# Side-chain swaps in a minibinder against a Tulasnella HPt domain-containing protein

The target is an HPt domain-containing protein from Tulasnella sp. JGI-2019a.

Target sequence: MEKFEEDSNKPPIDMVAFQEILDLGEDDESFTKTMIQTYYSQADETLEEMKKALARKDLAQLFSLAYFLKDSSITLGVTKVQATCWTIHINSQLKEDDRSGVLDKDEAVKRIGLLVERVGGEIDEAKKWFNKFYPIYVPVDD

Starting binder sequence: SQKEEIRRLVRKFRKAVKEGSADAEDELMNVIEALRPFVEAGEDKFFALIVAEVLLKLIKKMPESERRDELEEEVEELVEQALQ

Computed backbone of the complex, before any changes:
Amino acid sequence: MEKFEEDSNKPPIDMVAFQEILDLGEDDESFTKTMIQTYYSQADETLEEMKKALARKDLAQLFSLAYFLKDSSITLGVTKVQATCWTIHINSQLKEDDRSGVLDKDEAVKRIGLLVERVGGEIDEAKKWFNKFYPIYVPVDD
Amino acid sequence: SQKEEIRRLVRKFRKAVKEGSADAEDELMNVIEALRPFVEAGEDKFFALIVAEVLLKLIKKMPESERRDELEEEVEELVEQALQ
């Protein structure tokens, strides 16, 4: 059987990392859905707190929030959110993305603002991917 | 890595629970001891939360005992620490 030549749709999820979580749950779909739902809730809440911290130019809180979301994202294999949050974490210390130099506060806030918007889209992309295999009930209007 | 060691210990504990082994409480303690420093360092809190929830689920399948209840309390404390 010949391998699929190229997949132009690169998944936003590192399946090696995600498989480790599946293995911990031992194929319990209910457990897996619960952990994914927990991630959704924490990611959405953290993003909202990041927006509030950004409005206040509170780099210390952005530092902590970005680390938290990076950490939970790497655990489930949400690599795009992980990478963007790592950059927010670095910029919140007034450092260039590659740590080669320093940023002033206004420049850091500007960069983090763009990155926070990007994180929002990256979370949505991950939710779309996970929901394809683990549909999460969304309440409908009664 | 620390995560790989914790995963290995979880598998040993799960096996002991499924088999009704007298070792189940000792295996549970082994996971808790491996997880505790990981949680206390404050790194990978979401991974720690996942492991702790797996442990709580497995503990409910164990025969009731005073030691099981004490170990369950330790796991619940780890959940609290992982949630900040």

Every structure and outcome described here is a model prediction, and none is an experimental result.

## Binder helices 1 and 3

The first mutant, K3L/K18R/F46Y/F47M, is predicted to be a far worse binder than the starting design. In that design, binder F46 rests against target T38, Y39, Q42, S72, T75 and L76, and binder K18 forms a salt bridge with target E26, while K3 and F47 make little contact. The mutant has no reliably modelled pose, so the loss cannot be traced to one swap. The starting design remains the running best.

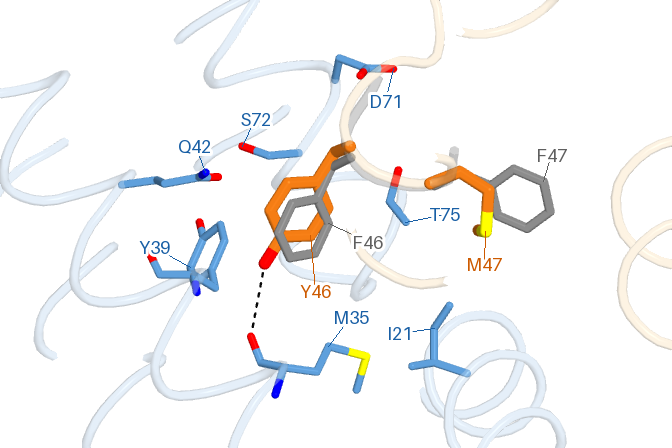
F46Y/F47M near target M35, Y39, Q42, S72 and T75, with old side chains in gray, new ones in orange and target residues in blue. The close-ups each come from a single predicted structure, whose polar contacts are dashed; the text counts only contacts that most of the models share.

Binding is next computed for R7Y/R14S/D44E, which hurts it. Binder R7 had formed a salt bridge with target E20, and R14 with target E26. Y7 lies against target L24 instead, S14 only grazes target D28, and E44 keeps a negative charge beside target D71. The binder shifts, and its I50 leaves target I21 and F31. Removing two positive charges from an acidic surface is a plausible cause.

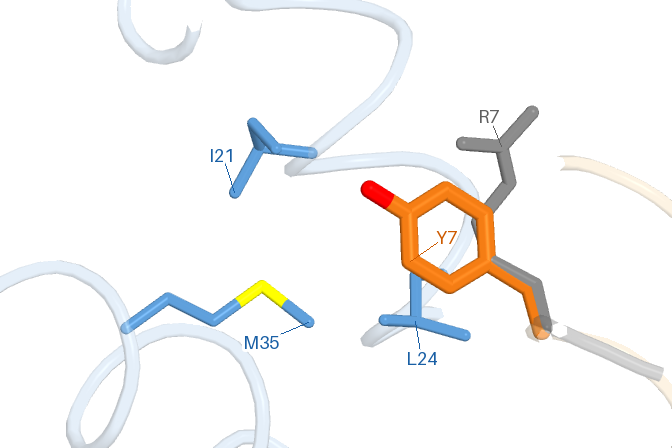
R7Y with target I21, L24 and M35, the old binder laid onto the new pose.

In silico, the affinity of F46H declines relative to the running best. The binder adopts a different pose, in which H46 touches target A17 and I74 and hydrogen-bonds to the I74 backbone. The smaller, more polar ring seems a poor fit for the pocket that phenylalanine fills around target Y39 and L76.

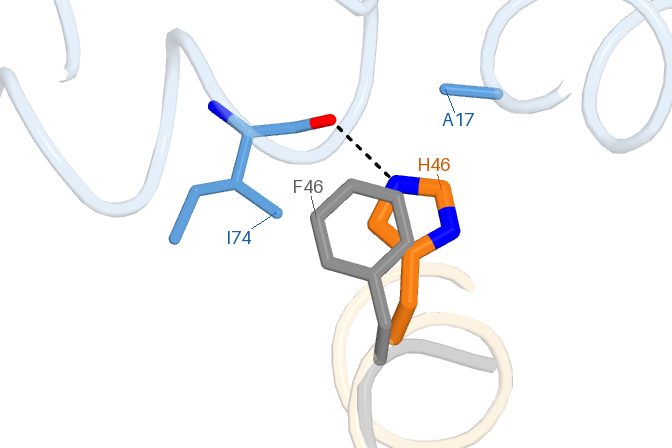
F46H with target A17 and I74, the old binder laid onto the new pose.

The predicted interaction suffers greatly with F47V/L49E/V54N/L83K. Of the four original binder residues, only V54 makes substantial contact, with target L24 and F31. A polar amide may be awkward against those nonpolar side chains, but no dependable pose emerges to test that reading.

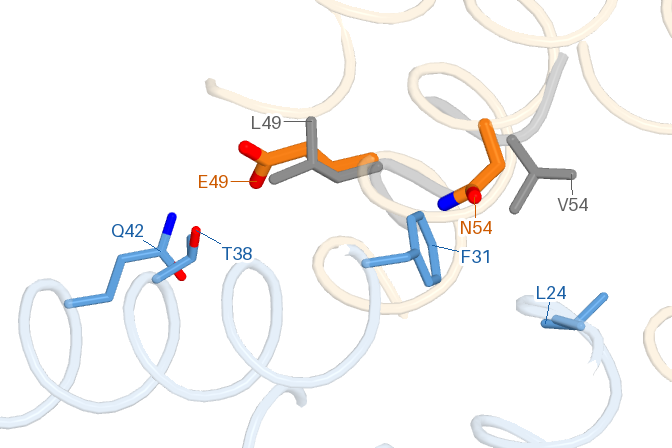
V54N/L49E near target L24, F31, T38 and Q42, the mutant laid onto the earlier design's pose.

## Around target residues 23 to 35

The R14Q/E53Y/V54A mutant is predicted to bind the target better. Binder Q14 gives up the salt bridge to target E26 but still lies against it, and hydrogen-bonds to the backbone of target D23 as well as L24. Y53 replaces a charge with an aromatic ring against target M35, and A54 keeps the contacts with target L24 and F31. Binder K57 and K61 both gain salt bridges to E26. The smaller residue at 54 may let helix 3 settle closer, though no swap is isolated. All three are carried forward.

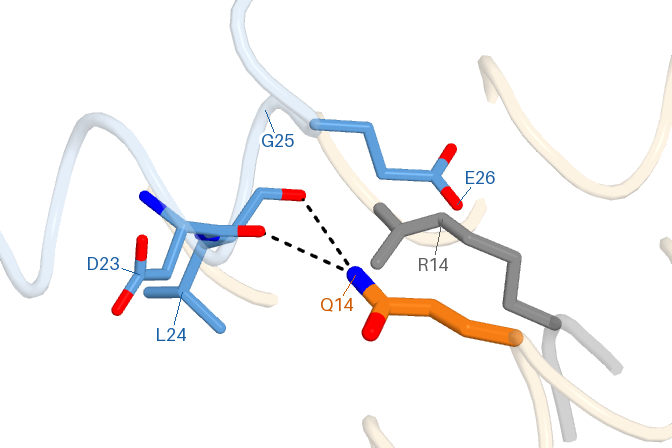
R14Q with target D23, L24, G25 and E26.

K57H is built from this new running best and is modelled as much the weaker binder. Binder K57 had paired with both target E26 and D28. H57 still touches target D28 and F31 but forms neither salt bridge, and binder Q14 and I50 also lose contacts. In this pose, a short and mostly uncharged side chain apparently cannot replace lysine at the acidic loop.

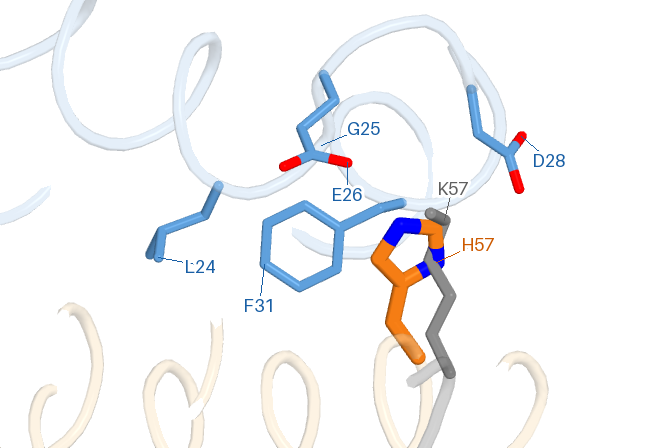
K57H with target L24, G25, E26, D28 and F31.

## The pocket at target Y39 and the region of D71

F46M is predicted to be a worse binder. Binder M46 retains the contacts with target T38, Y39, S72, T75 and L76 and adds M35, while binder R7 and Q14 lose their packing against target E20 and E26. The pocket contacts alone do not explain the decline; a flexible chain may fill the space less snugly than a rigid ring.

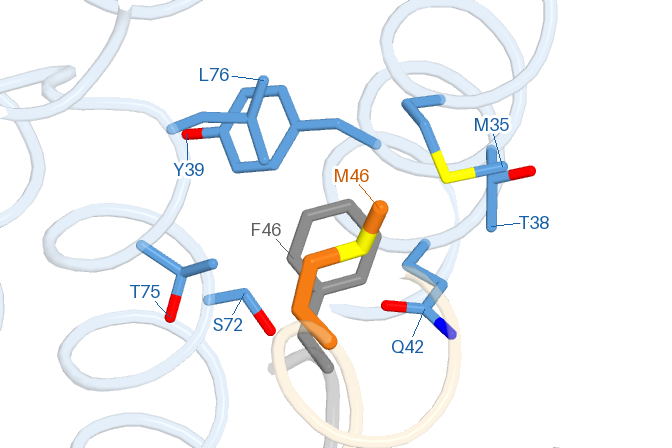
F46M with target M35, T38, Y39, Q42, S72, T75 and L76.

Computed binding is helped by D44N. Binder D44 had placed a negative charge next to target D71, whereas the neutral, similarly sized N44 rests against it. Binder K3 also gains a salt bridge to D71, and Y53 reaches target F31. Relief of charge repulsion is the likely reason, and this mutant becomes the running best.

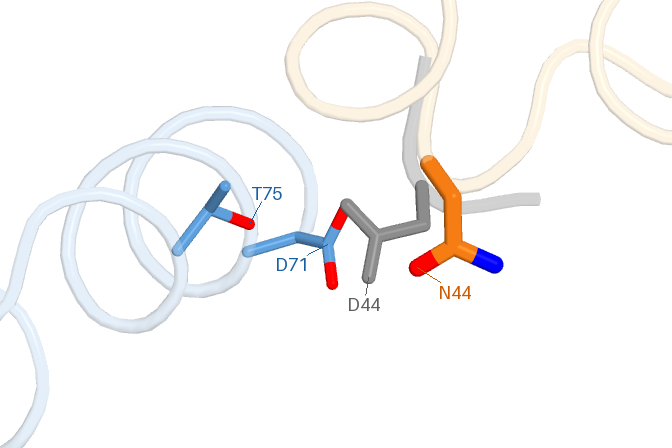
D44N with target D71 and T75.

## The nonpolar patch and its rim

In silico, the affinity of I50V is on par with the running best. Binder V50 meets the same target residues as isoleucine, namely I21, F31 and M35, so the missing methylene group appears dispensable here. With nothing gained, I50 stays.

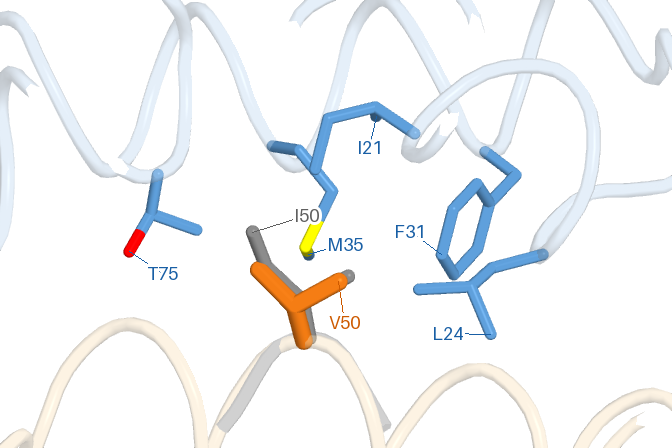
I50V with target I21, L24, F31, M35 and T75.

The modelled interaction suffers with V10I/Q14M/N44I/Y53M. Binder M14 lies against target L24 and E26 but cannot make glutamine's side-chain hydrogen bonds to the target backbone. I10 and I44 only brush target L24 and D71, and M53 keeps target M35 but loses F31. Binder K57 also loses a hydrogen bond to the backbone of target G25. Nonpolar replacements seem to offer little at the polar rim, although the four effects cannot be separated.

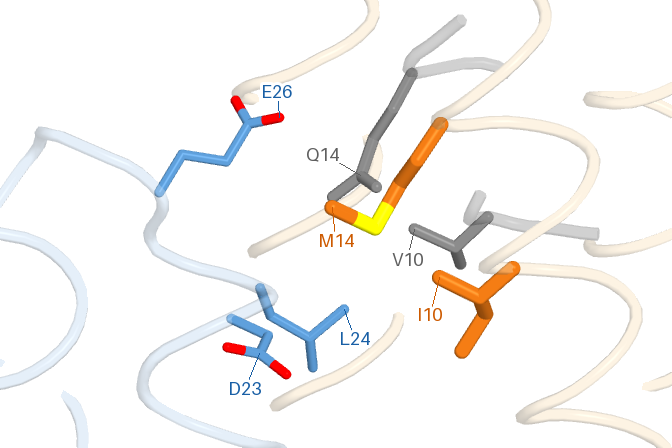
Q14M/V10I with target D23, L24 and E26.

The I50D/Y53Q/A54E mutant is expected to bind far worse. The three original binder residues together cover target I21, L24, F31 and M35, and the mutant yields no trustworthy pose. Burying two carboxylates and an amide against this nonpolar patch would probably cost much in lost hydration.

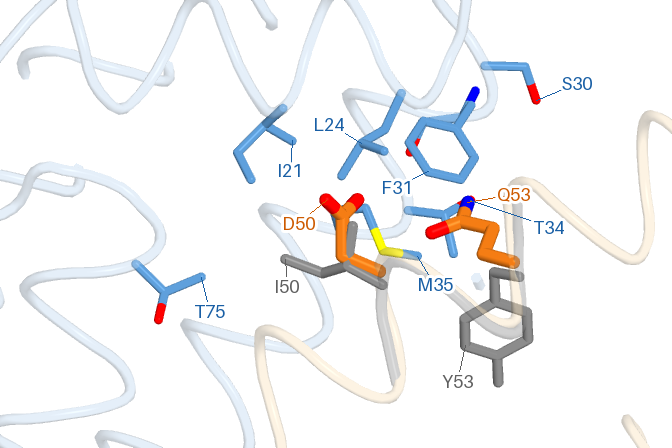
I50D/Y53Q near target I21, L24, F31 and M35, the mutant laid onto the earlier design's pose.

## Binder helix 1 and the acidic target surface

K3Q/R7N/F47M, also built from the running best, is predicted to be much the weaker binder. Binder Q3 loses the salt bridge to target D71, and N7 loses the one to target E20. M47 touches target T75 just as phenylalanine did. This points toward the two missing positive charges, though binder Y53 and K57 also lose contacts with target F31 and G25.

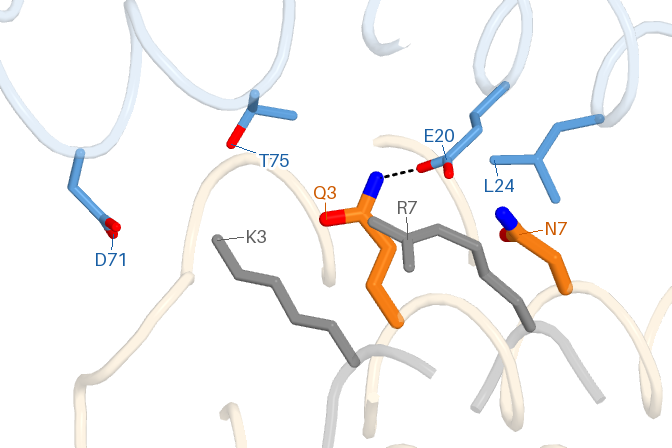
R7N/K3Q with target E20, L24, D71 and T75.

R7E/Q14R/L49E/V51L is computed to be a far worse binder. Binder E7 turns attraction to target E20 into likely repulsion. R14, although the original residue, now finds no stable partner, and the hydrogen bonds from Q14 are gone. E49 barely reaches target Q42. L51 gains packing against target L24, which evidently does not make up for the rest.

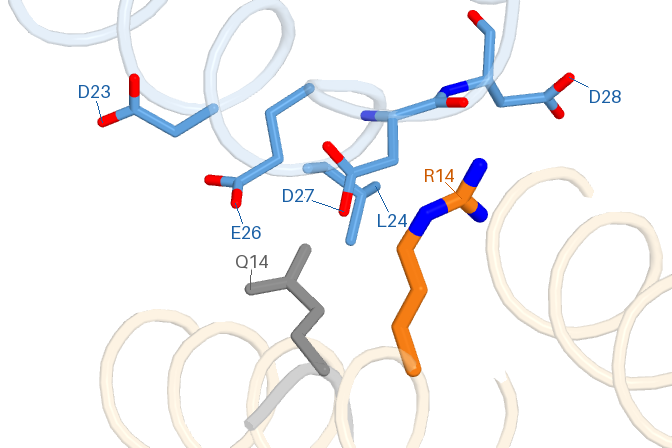
Q14R with target D23, L24, E26, D27 and D28.

## Binder helix 3, from the pocket to the acidic loop

Modelled binding is hurt by K45H/F46Y/K57N. Binder Y46 stays in the pocket, trading target T38 for F68 and Q42 and hydrogen-bonding to the latter. H45 is peripheral, as lysine was. N57 hydrogen-bonds to target T34 and abandons G25, E26 and D28. Losing the loop may matter most, but tyrosine is not tested alone.

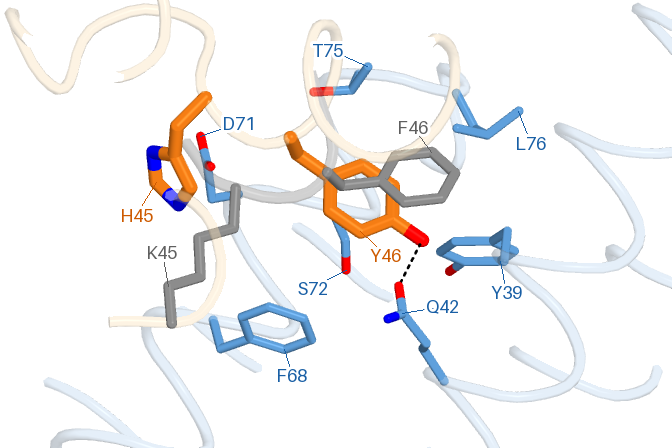
F46Y/K45H with target Y39, Q42, F68, D71, S72, T75 and L76.

In silico, the affinity of F46M/I50V/K57A falls far below the running best. Binder M46 again occupies the pocket, V50 now misses target F31, and A57 is too short to do more than graze target D28. Since F46M alone is unfavorable and I50V alone is neutral, the steeper drop may reflect the lost salt bridge to target E26 and hydrogen bond to G25.

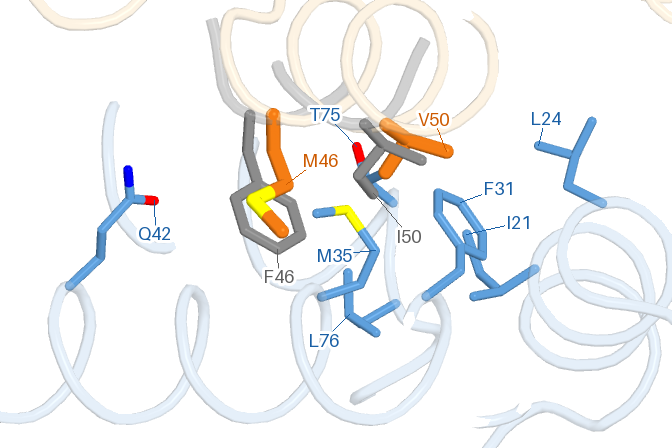
F46M/I50V with target I21, L24, F31, M35, Q42, T75 and L76.

The predicted interaction is essentially unaffected by Q14E/F46L/A54E/K57E. Binder L46 keeps the pocket contacts and adds target M35, but E14 and E57 have no lasting partners, and E54 sits near the like charge of target D28. The pose shifts: binder R7 leaves target E20 and joins K3 and E4 at target L24. The contacts do not readily explain the tie, which suggests that the preferences at binder 14, 54 and 57 depend on the pose. The running best is unchanged.

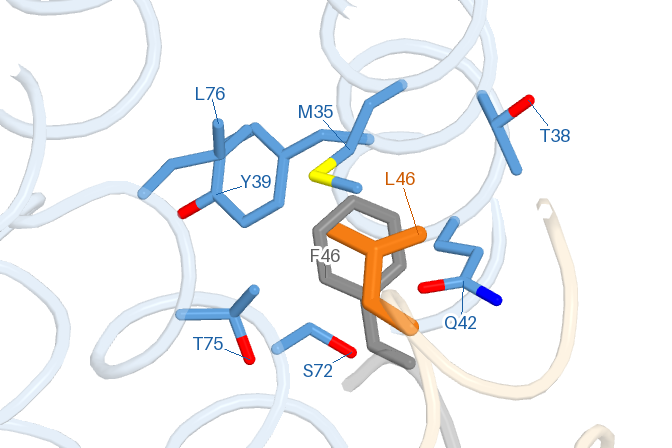
F46L with target M35, T38, Y39, Q42, S72, T75 and L76.

The M29E/P37A/K57R/L83E mutant is predicted to bind better. Binder R57 keeps the hydrogen bond to the backbone of target G25 and forms salt bridges with both E26 and D28, as its broad guanidinium group allows. Binder N44 gains a hydrogen bond to target T75, while K3 and K61 lose their salt bridges and Y53 leaves target F31. E29, A37 and E83 make no steady contact with the target. Arginine is thus the most direct explanation, but the others could act through the binder's fold or charge. All four swaps are kept.

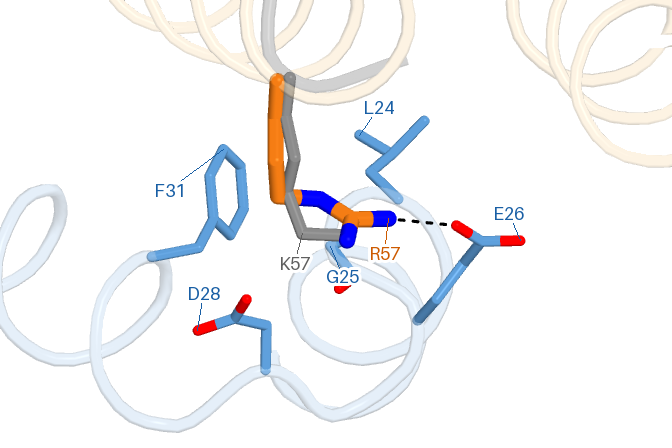
K57R with target L24, G25, E26, D28 and F31.

## What the target favors

The best design overall is R14Q/M29E/P37A/D44N/E53Y/V54A/K57R/L83E. It is predicted to bind far better than the starting design, and its interface is modelled with confidence.

Final binder sequence: SQKEEIRRLVRKFQKAVKEGSADAEDELENVIEALRAFVEAGENKFFALIVAYALLRLIKKMPESERRDELEEEVEELVEQAEQ

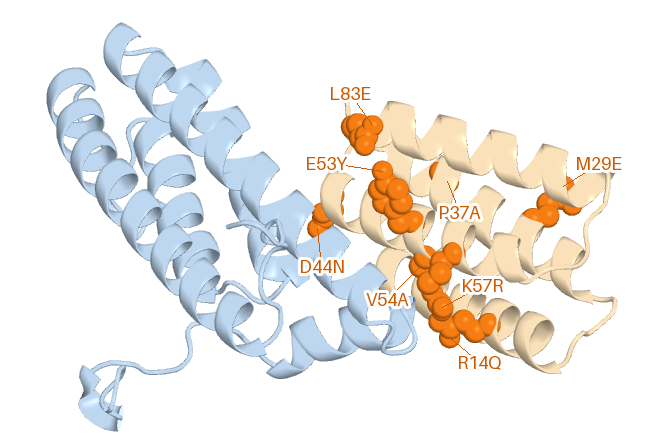
The final complex, with the target in pale blue, the binder in pale orange and side chains that differ from the start as orange spheres.

The predictions favor a nonpolar center on binder helix 3. Phenylalanine at 46 fills the pocket of target T38, Y39, S72, T75 and L76 better than histidine or methionine, and leucine is tolerated in one shifted combination. Isoleucine or valine at 50 covers target I21, F31 and M35. Y53 on target M35, a small A54 on target L24 and F31, F47 on target T75 and V10 on L24 complete the packing.

Around that center, the predictions favor partners for the target's acidic side chains and exposed backbone. These are a long, positive residue at binder 57 for target G25, E26 and D28, with arginine in the best design; arginine at 7 for target E20; glutamine at 14 for the backbone of target D23 and L24; and neutral asparagine at 44 for target D71 and T75.

In this pose, the predictions argue against acidic residues facing target D71 or E20, short or neutral residues at binder 7 and 57, and polar or charged groups across the nonpolar patch. The evidence is firmest for binder 44, 46 and 57, where single swaps change the outcome; elsewhere it rests mainly on combinations.